# Designing a nanobody against a Chryseobacterium cyclic nucleotide-binding domain protein

The target was a cyclic nucleotide-binding domain-containing protein from Chryseobacterium, possibly just one domain of it. The site combined a largely hydrophobic stretch of strands with neighbouring loops and helices.

Target sequence: METLIKSILQHVPLSPEEIAACKSFWTEKILEKGDFLLRNGEVCRYDSYIISGVVKAFCINEENGNEEILFLAIDHWWATDIASFSKQKPSIYNIQAVEKTKLLQISHQSFQKMLREKLIWFNRIYFFS

Starting nanobody: QVQLQESGGGLVQPGGSLRLSCAASGRTVSEEIVSWFRQAPGKEREFVAVASWPRGIIFYADSVQGRFTVSRDDAKNTVYLQMNSLKPEDTAVYYCAILLQDPGGLLQYYWGQGTQVTVSS

Predicted complex (target, then binder):
Amino acid sequence: METLIKSILQHVPLSPEEIAACKSFWTEKILEKGDFLLRNGEVCRYDSYIISGVVKAFCINEENGNEEILFLAIDHWWATDIASFSKQKPSIYNIQAVEKTKLLQISHQSFQKMLREKLIWFNRIYFFS
Amino acid sequence: QVQLQESGGGLVQPGGSLRLSCAASGRTVSEEIVSWFRQAPGKEREFVAVASWPRGIIFYADSVQGRFTVSRDDAKNTVYLQMNSLKPEDTAVYYCAILLQDPGGLLQYYWGQGTQVTVSS
């Protein structure tokens, strides 16, 4: 939680009350090795921040069933298909834990609520793009 | 800021070996996610290998698994791609890349200029 808040504060000033409310929007999730955070064709319903662990993003080659790795994401990275999350359209790739991974997540619904309160709450600026 | 220079490409016979080098500046390769990609003429760039040294994780494309090996030399800030049992299908321009994520969660790729590998008898 503190690393996520520090990352936000580097770009958006928040009062102590705004920090407390910001923290209340996030929930922990634990992925075991091999668990999927997101499957190709599903809508990305969560914005996810890695506290610790590693995930891989990949497509499946339909001809042979092999994984085509697009990227890895590690500690203190975002593990979100931003296009799918922001537009609520099906994801074009998979995200899967390579090892036990601890995340902080906010649902799209909670994110929209946080944005609607922006005069009181300075939200993460990259979600306005 | 981040600069990558590939070298070690050339012409080699099928079954032969080559070692590619990726010399980096502006970033320390042992602390980054370093990737190898390749692009054959008229084809899309495809994944070859990725390493995250702090996590001790290395992945290879199935087409190169068991034949290619990624390693590093920290003193030279250089990543290597050892390519063994080369096939004509391995003919491509090979690129190394460092992947970074900005604070907003957007991915930024830093590419080298590429080095040509040609496998032909």
């Amino acid at each position: 939680m503190e690393t996520l808040i520090k990352s936000i504060l580097q770009h958006v000033p928040l009062s102590p009350e705004e920090i407390a409310a910001c923290k209340s929007f996030w929930t922990e999730k634990i992925l075991e090795k091999g668990d999927f955070l997101l499957r190709n064709g599903e809508v990305c319903r969560y914005d996810s921040y890695i506290i610790s662990g590693v995930v891989k993003a990949f497509c499946i080659n339909e001809e042979n069933g092999n994984e085509e790795i697009l990227f890895l994401a590690i500690d203190h990275w975002w593990a979100t298909d931003i296009a799918s999350f922001s537009k609520q359209k099906p994801s074009i790739y998979n995200i899967q834990a390579v090892e036990k991974t601890k995340l902080l997540q906010i649902s799209h619904q909670s994110f929209q609520k946080m944005l609607r309160e922006k005069l009181i709450w300075f939200n993460r600026i990259y979600f306005f793009s | 800021q981040v600069q990558l220079q590939e070298s070690g490409g050339g012409l080699v016979q099928p079954g032969g070996s080559l070692r590619l080098s990726c010399a980096a500046s502006g970033r320390t390769v042992s602390e980054e996610i370093v990737s190898w990609f390749r692009q054959a003429p008229g084809k899309e760039r495809e994944f070859v290998a990725v390493a995250s040294w702090p996590r001790g994780i290395i992945f290879y494309a199935d087409s190169v698994q068991g034949r290619f090996t990624v390693s590093r030399d920290d003193a030279k800030n250089t990543v290597y791609l050892q390519m063994n049992s080369l096939k004509p299908e391995d003919t491509a321009v090979y690129y190394c890349a460092i992947l970074l994520q900005d604070p907003g969660g957007l991915l930024q790729y830093y590419w080298g200029q590429g080095t040509q590998v040609t496998v032909s008898s």

All structures and binding outcomes here were computed, so none should be taken as an experimental result. Numbering is sequential along each chain and follows no antibody scheme. Each trial modified the best design so far, called the reference.

## CDR2 and the tip of CDR3

Trial 1 combined V to R at position 50 with R to L at position 55. Here's the takeaway: predicted binding deteriorated sharply. In CDR2, V50 had rested on target L72, while R55 had lain against target G53, V54 and I74 and formed salt bridges with D75 and E99. The variant could not be placed reliably. Adding charge beside a leucine and removing it beside acids were both plausible causes.

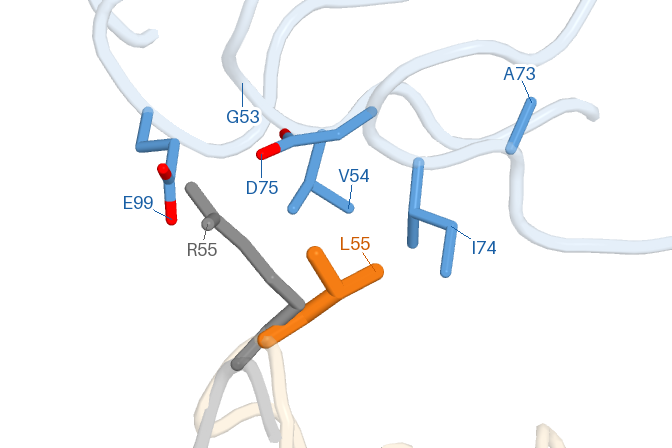
R to L at position 55, overlaid on the reference pose near target V54, D75 and E99, with the old side chain gray, the new one orange and target residues blue. Each close-up shows one of several predicted models, with close polar atoms joined by dashes; some don't hold up in repeat predictions, and the text doesn't count them.

Carrying I to D at position 57 and G to F at position 105, the trial 2 nanobody was predicted to bind far more weakly than the reference. Binder I57 had contacted target V54, whereas the aspartate sat near target E99, suggesting repulsion. In CDR3, G105 had grazed target W78 and I82, and the phenylalanine found no lasting partner.

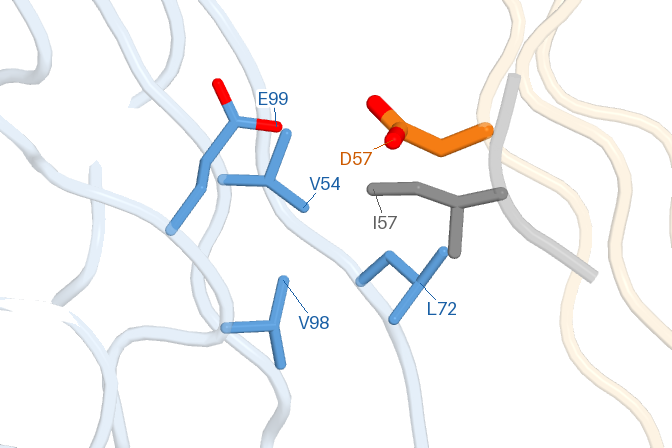
I to D at position 57, with target V54, L72, V98 and E99.

Trial 3 changed G to I at position 105 alone, and judged against the reference, its modelled hold was looser. The isoleucine settled against target W78 and F122, but binder R55 lost its packing with target G53 and I74. Bulk here may have disturbed the fit elsewhere.

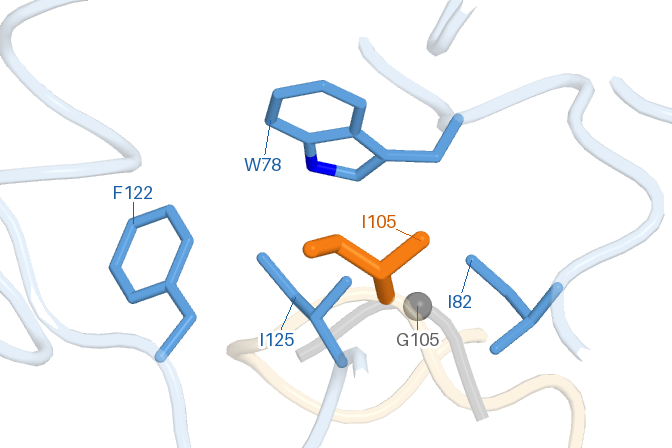
G to I at position 105, with target W78, I82, F122 and I125.

Following L to R at position 106 in trial 4, predicted affinity was about maintained. The leucine had made no consistent contact, while the arginine reached target I82 and S129 and hydrogen-bonded to the I125 backbone. The cost of desolvating it may have offset those contacts, and it was not kept.

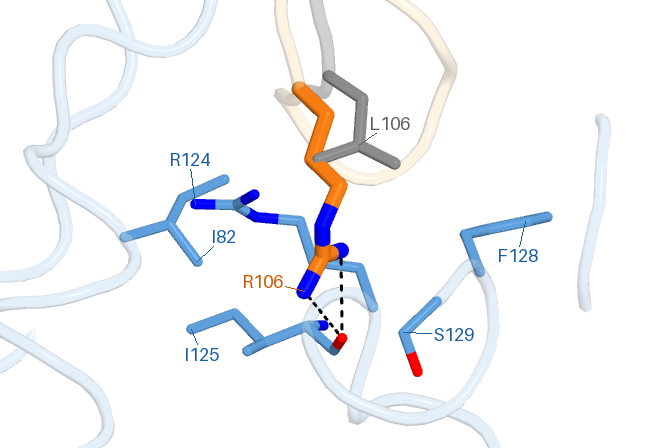
L to R at position 106, with target I82, I125 and S129.

When F to L at position 59 and G to S at position 105 were modelled in trial 5, the complex's stability was essentially unaffected. Binder F59 had covered target I69, L72 and V98, and leucine retained only I69. The serine made closer contact with target W78 and I82. A loss and a gain may have cancelled, or neither mattered much. The starting design remained the reference.

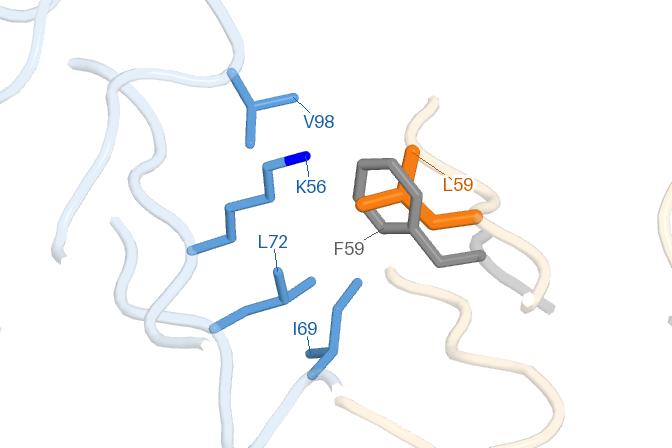
F to L at position 59, with target I69, L72 and V98.

## The patch around target W77 and its acidic edge

Trial 6 paired I to V at position 33 with L to P at position 99, and the takeaway was a steep fall in predicted binding. In CDR1, valine kept target I74 and W77 but lost L72. In CDR3, proline kept target W77 but lost F71. The nanobody also shifted: its R55 left target I74, and its Q101 lost both target W77 and a hydrogen bond to the W78 backbone. Shorter side chains, or proline's backbone constraint, probably unseated it.

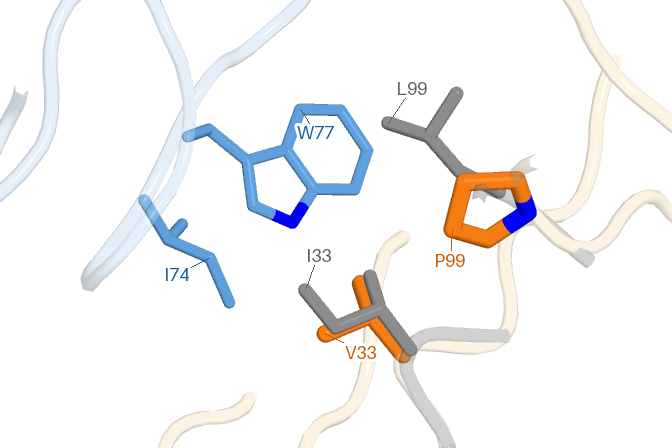
I to V at position 33 and L to P at position 99, with the old binder overlaid on the new pose near target I74 and W77.

With R to T at position 55 and L to F at position 107, the trial 7 design was expected to be a much weaker binder. No dependable pose emerged. Threonine could not reproduce the salt bridges to target D75 and E99, although phenylalanine might also have crowded target F71 and W77, where the leucine had sat.

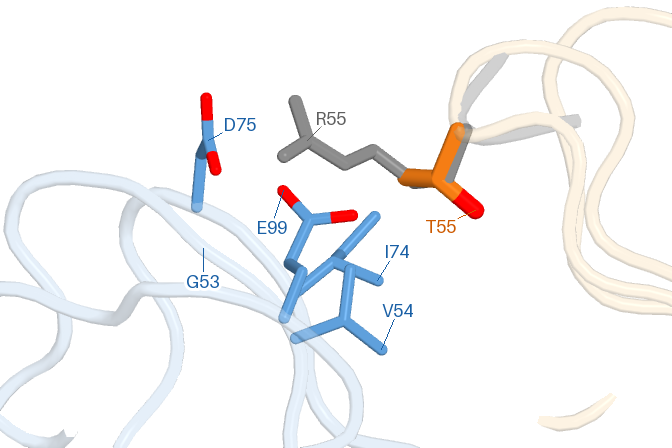
R to T at position 55, overlaid on the reference pose near target V54, D75 and E99.

Trial 8 made R to L at position 55 and G to W at position 104, and its computed hold was far looser than the reference's. Binder G104 had only brushed target I82, and the variant's placement was too uncertain to assign new contacts. Losing the charge at 55 was again a suspect, as was putting tryptophan into a glycine-rich stretch of loop.

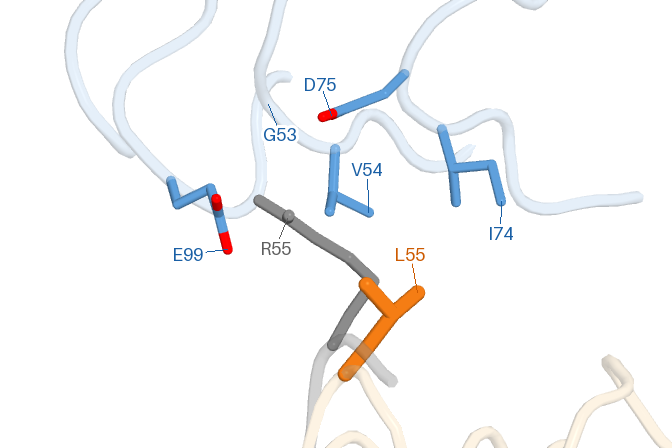
R to L at position 55, with target G53, V54, I74, D75 and E99.

After I to V at position 33 and Q to P at position 108 in trial 9, predicted affinity decreased greatly. Binder I33 had spanned target L72, I74 and W77, while binder Q108 had no regular partner. Without a trustworthy pose, reduced packing could not be distinguished from proline distorting CDR3.

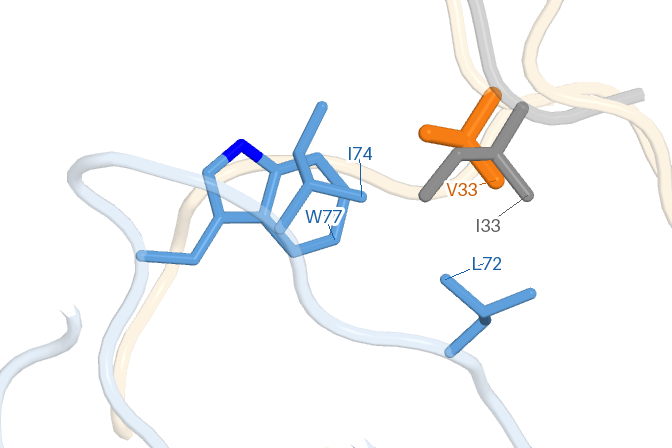
I to V at position 33, with target L72, I74 and W77.

When L to N at position 107 was modelled in trial 10, the complex was stabilized. The leucine had contacted target F71 and W77, and asparagine kept only F71. Meanwhile, binder framework residue E46 came close to the similarly charged target E68. These contacts did not explain the gain. This variant became the reference.

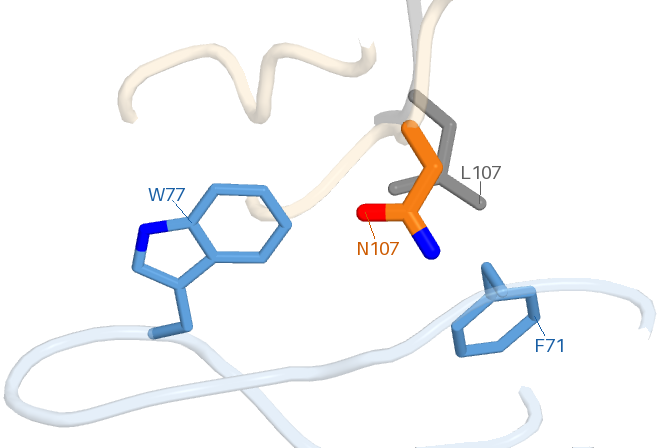
L to N at position 107, with target F71 and W77.

## CDR3 along target W78 and the C-terminal loop

Trial 11 introduced R to W at position 55 and Q to M at position 101. The upshot was much poorer predicted binding, with no reliable placement. Tryptophan lacked the charge to pair with target D75 and E99. Methionine could in principle lie against target W77 and W78 as glutamine had, but its side chain could not donate a hydrogen bond to the W78 backbone.

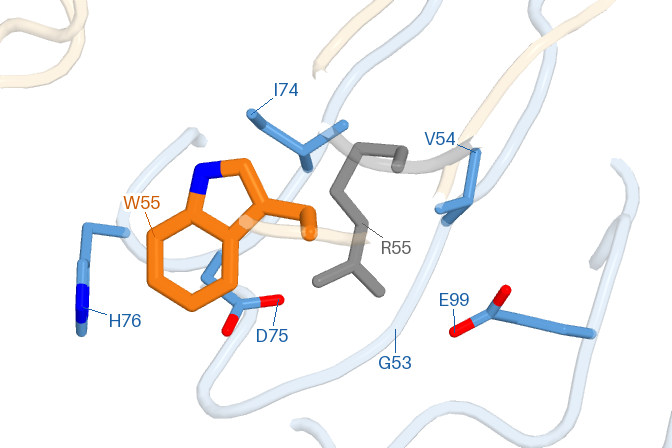
R to W at position 55, with target V54, D75, H76 and E99.

Carrying Q to I at position 101 and G to E at position 104, the trial 12 nanobody was predicted to be a far weaker binder. Its pose was unresolved. In the reference, binder Q101 had hydrogen-bonded to target W78, and the binder's G104 backbone to target R124. Isoleucine removed the side-chain amide, and glutamate may have disfavoured a loop shape that glycine allowed.

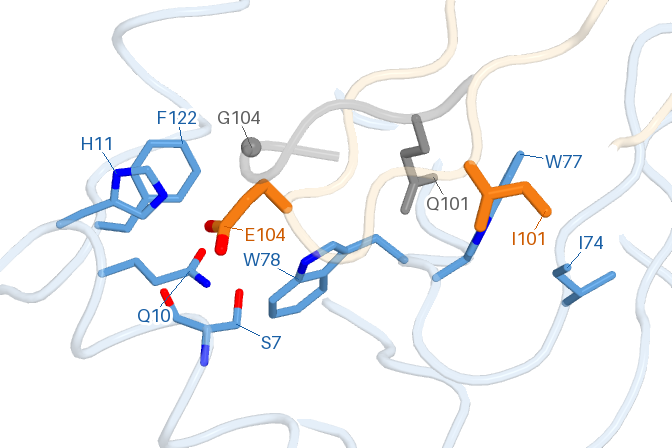
Q to I at position 101 and G to E at position 104, overlaid on the reference pose near target H11, W77 and W78.

Trial 13 combined L to V at position 100 with L to R at position 106, and against the reference, its modelled hold was firmer. Either residue at 100 only skimmed target W77. At 106, leucine's contact with target F128 gave way to arginine packing against I82 and S129 and bonding to the I125 backbone. The same arginine contacts had brought no gain in trial 4, so binder V100 or the inherited N107 may have mattered. Both substitutions were carried forward.

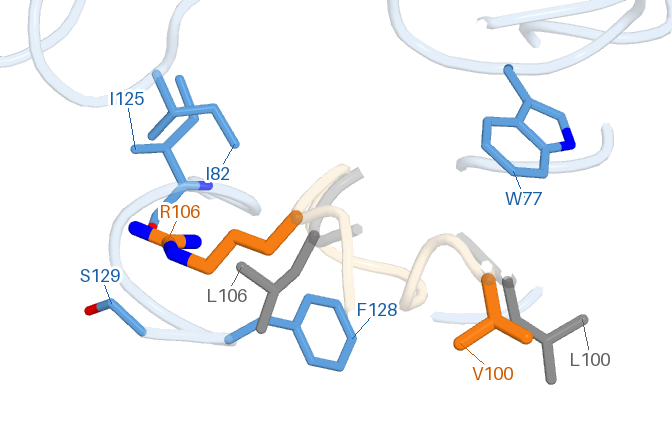
L to V at position 100 and L to R at position 106, with target W77, I82, I125, F128 and S129.

## The flanks at target E99 and R124

Following S to L at position 52 and R to K at position 55 in trial 14, predicted affinity increased. Serine had grazed target I74, and leucine extended that light contact to V54 and L72. Lysine lost target I74 but preserved the V54 packing and the salt bridges to D75 and E99.

Elsewhere, binder I57 gained target V98, the binder's P103 backbone bonded to target H11, and binder R106 bonded to the target's N123 backbone while leaving S129. Binder F47 lost a backbone hydrogen bond to target E68, and binder N107 left target F71. Neither substitution could be credited alone, and both entered the reference.

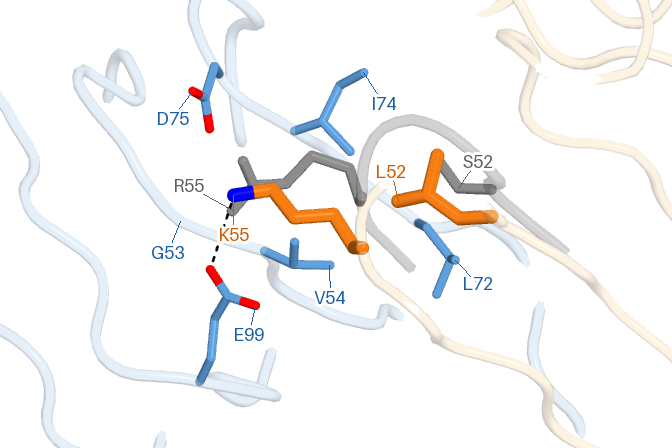
S to L at position 52 and R to K at position 55, with target V54, L72, I74, D75 and E99.

When K to S at position 55 and G to R at position 105 were modelled in trial 15, the complex was strongly destabilized. Serine lost the salt bridges and scarcely reached target V54 and E99. Where glycine's backbone had bonded to target R124, arginine paired with target D47 and lay against W78, I82 and Y126. Binder N107 regained target F71, but binder G104 lost its bond to target R124, and binder R106 lost target N123 and F127. The new contacts apparently could not cover the losses, and the reference stood.

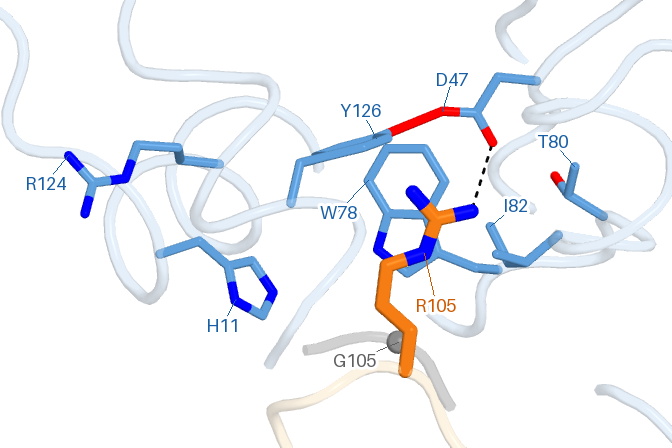
G to R at position 105, with target D47, W78, I82, R124 and Y126.

## The whole interface

The best design came from trial 14 and was predicted to bind far better than the start. It carried S to L at position 52, R to K at position 55, L to V at position 100, L to R at position 106 and L to N at position 107.

Final nanobody: QVQLQESGGGLVQPGGSLRLSCAASGRTVSEEIVSWFRQAPGKEREFVAVALWPKGIIFYADSVQGRFTVSRDDAKNTVYLQMNSLKPEDTAVYYCAILVQDPGGRNQYYWGQGTQVTVSS

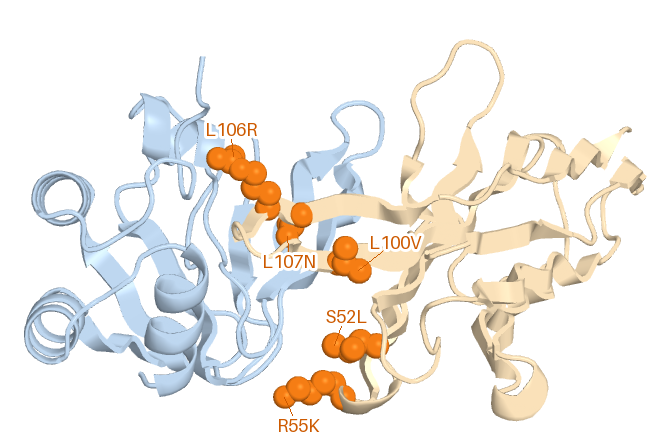
The final complex, with the target pale blue, the binder pale orange and side chains that differ from the start as orange spheres.

The predictions favoured a hydrophobic centre, with binder I33 and L99 covering target F71, L72, I74 and W77, supported by binder F47, V50, I57 and F59 along the strands. They also favoured lysine or arginine at 55, facing target D75 and E99. Every variant without that charge fared far worse, although each carried a second substitution.

In CDR3, the preferred arrangement had Q101 bonding to the target's W78 backbone and glycines at 104 and 105 bonding to target R124. Asparagine was favoured over leucine at 107, while R106 with V100, and L52 with K55, improved predicted binding as pairs. The predictions argued against bulk at 105 and, less certainly because the substitutions came together, against arginine at 50, an acid at 57, a shorter residue at 33, replacing Q101 or G104, and proline at 99 or 108.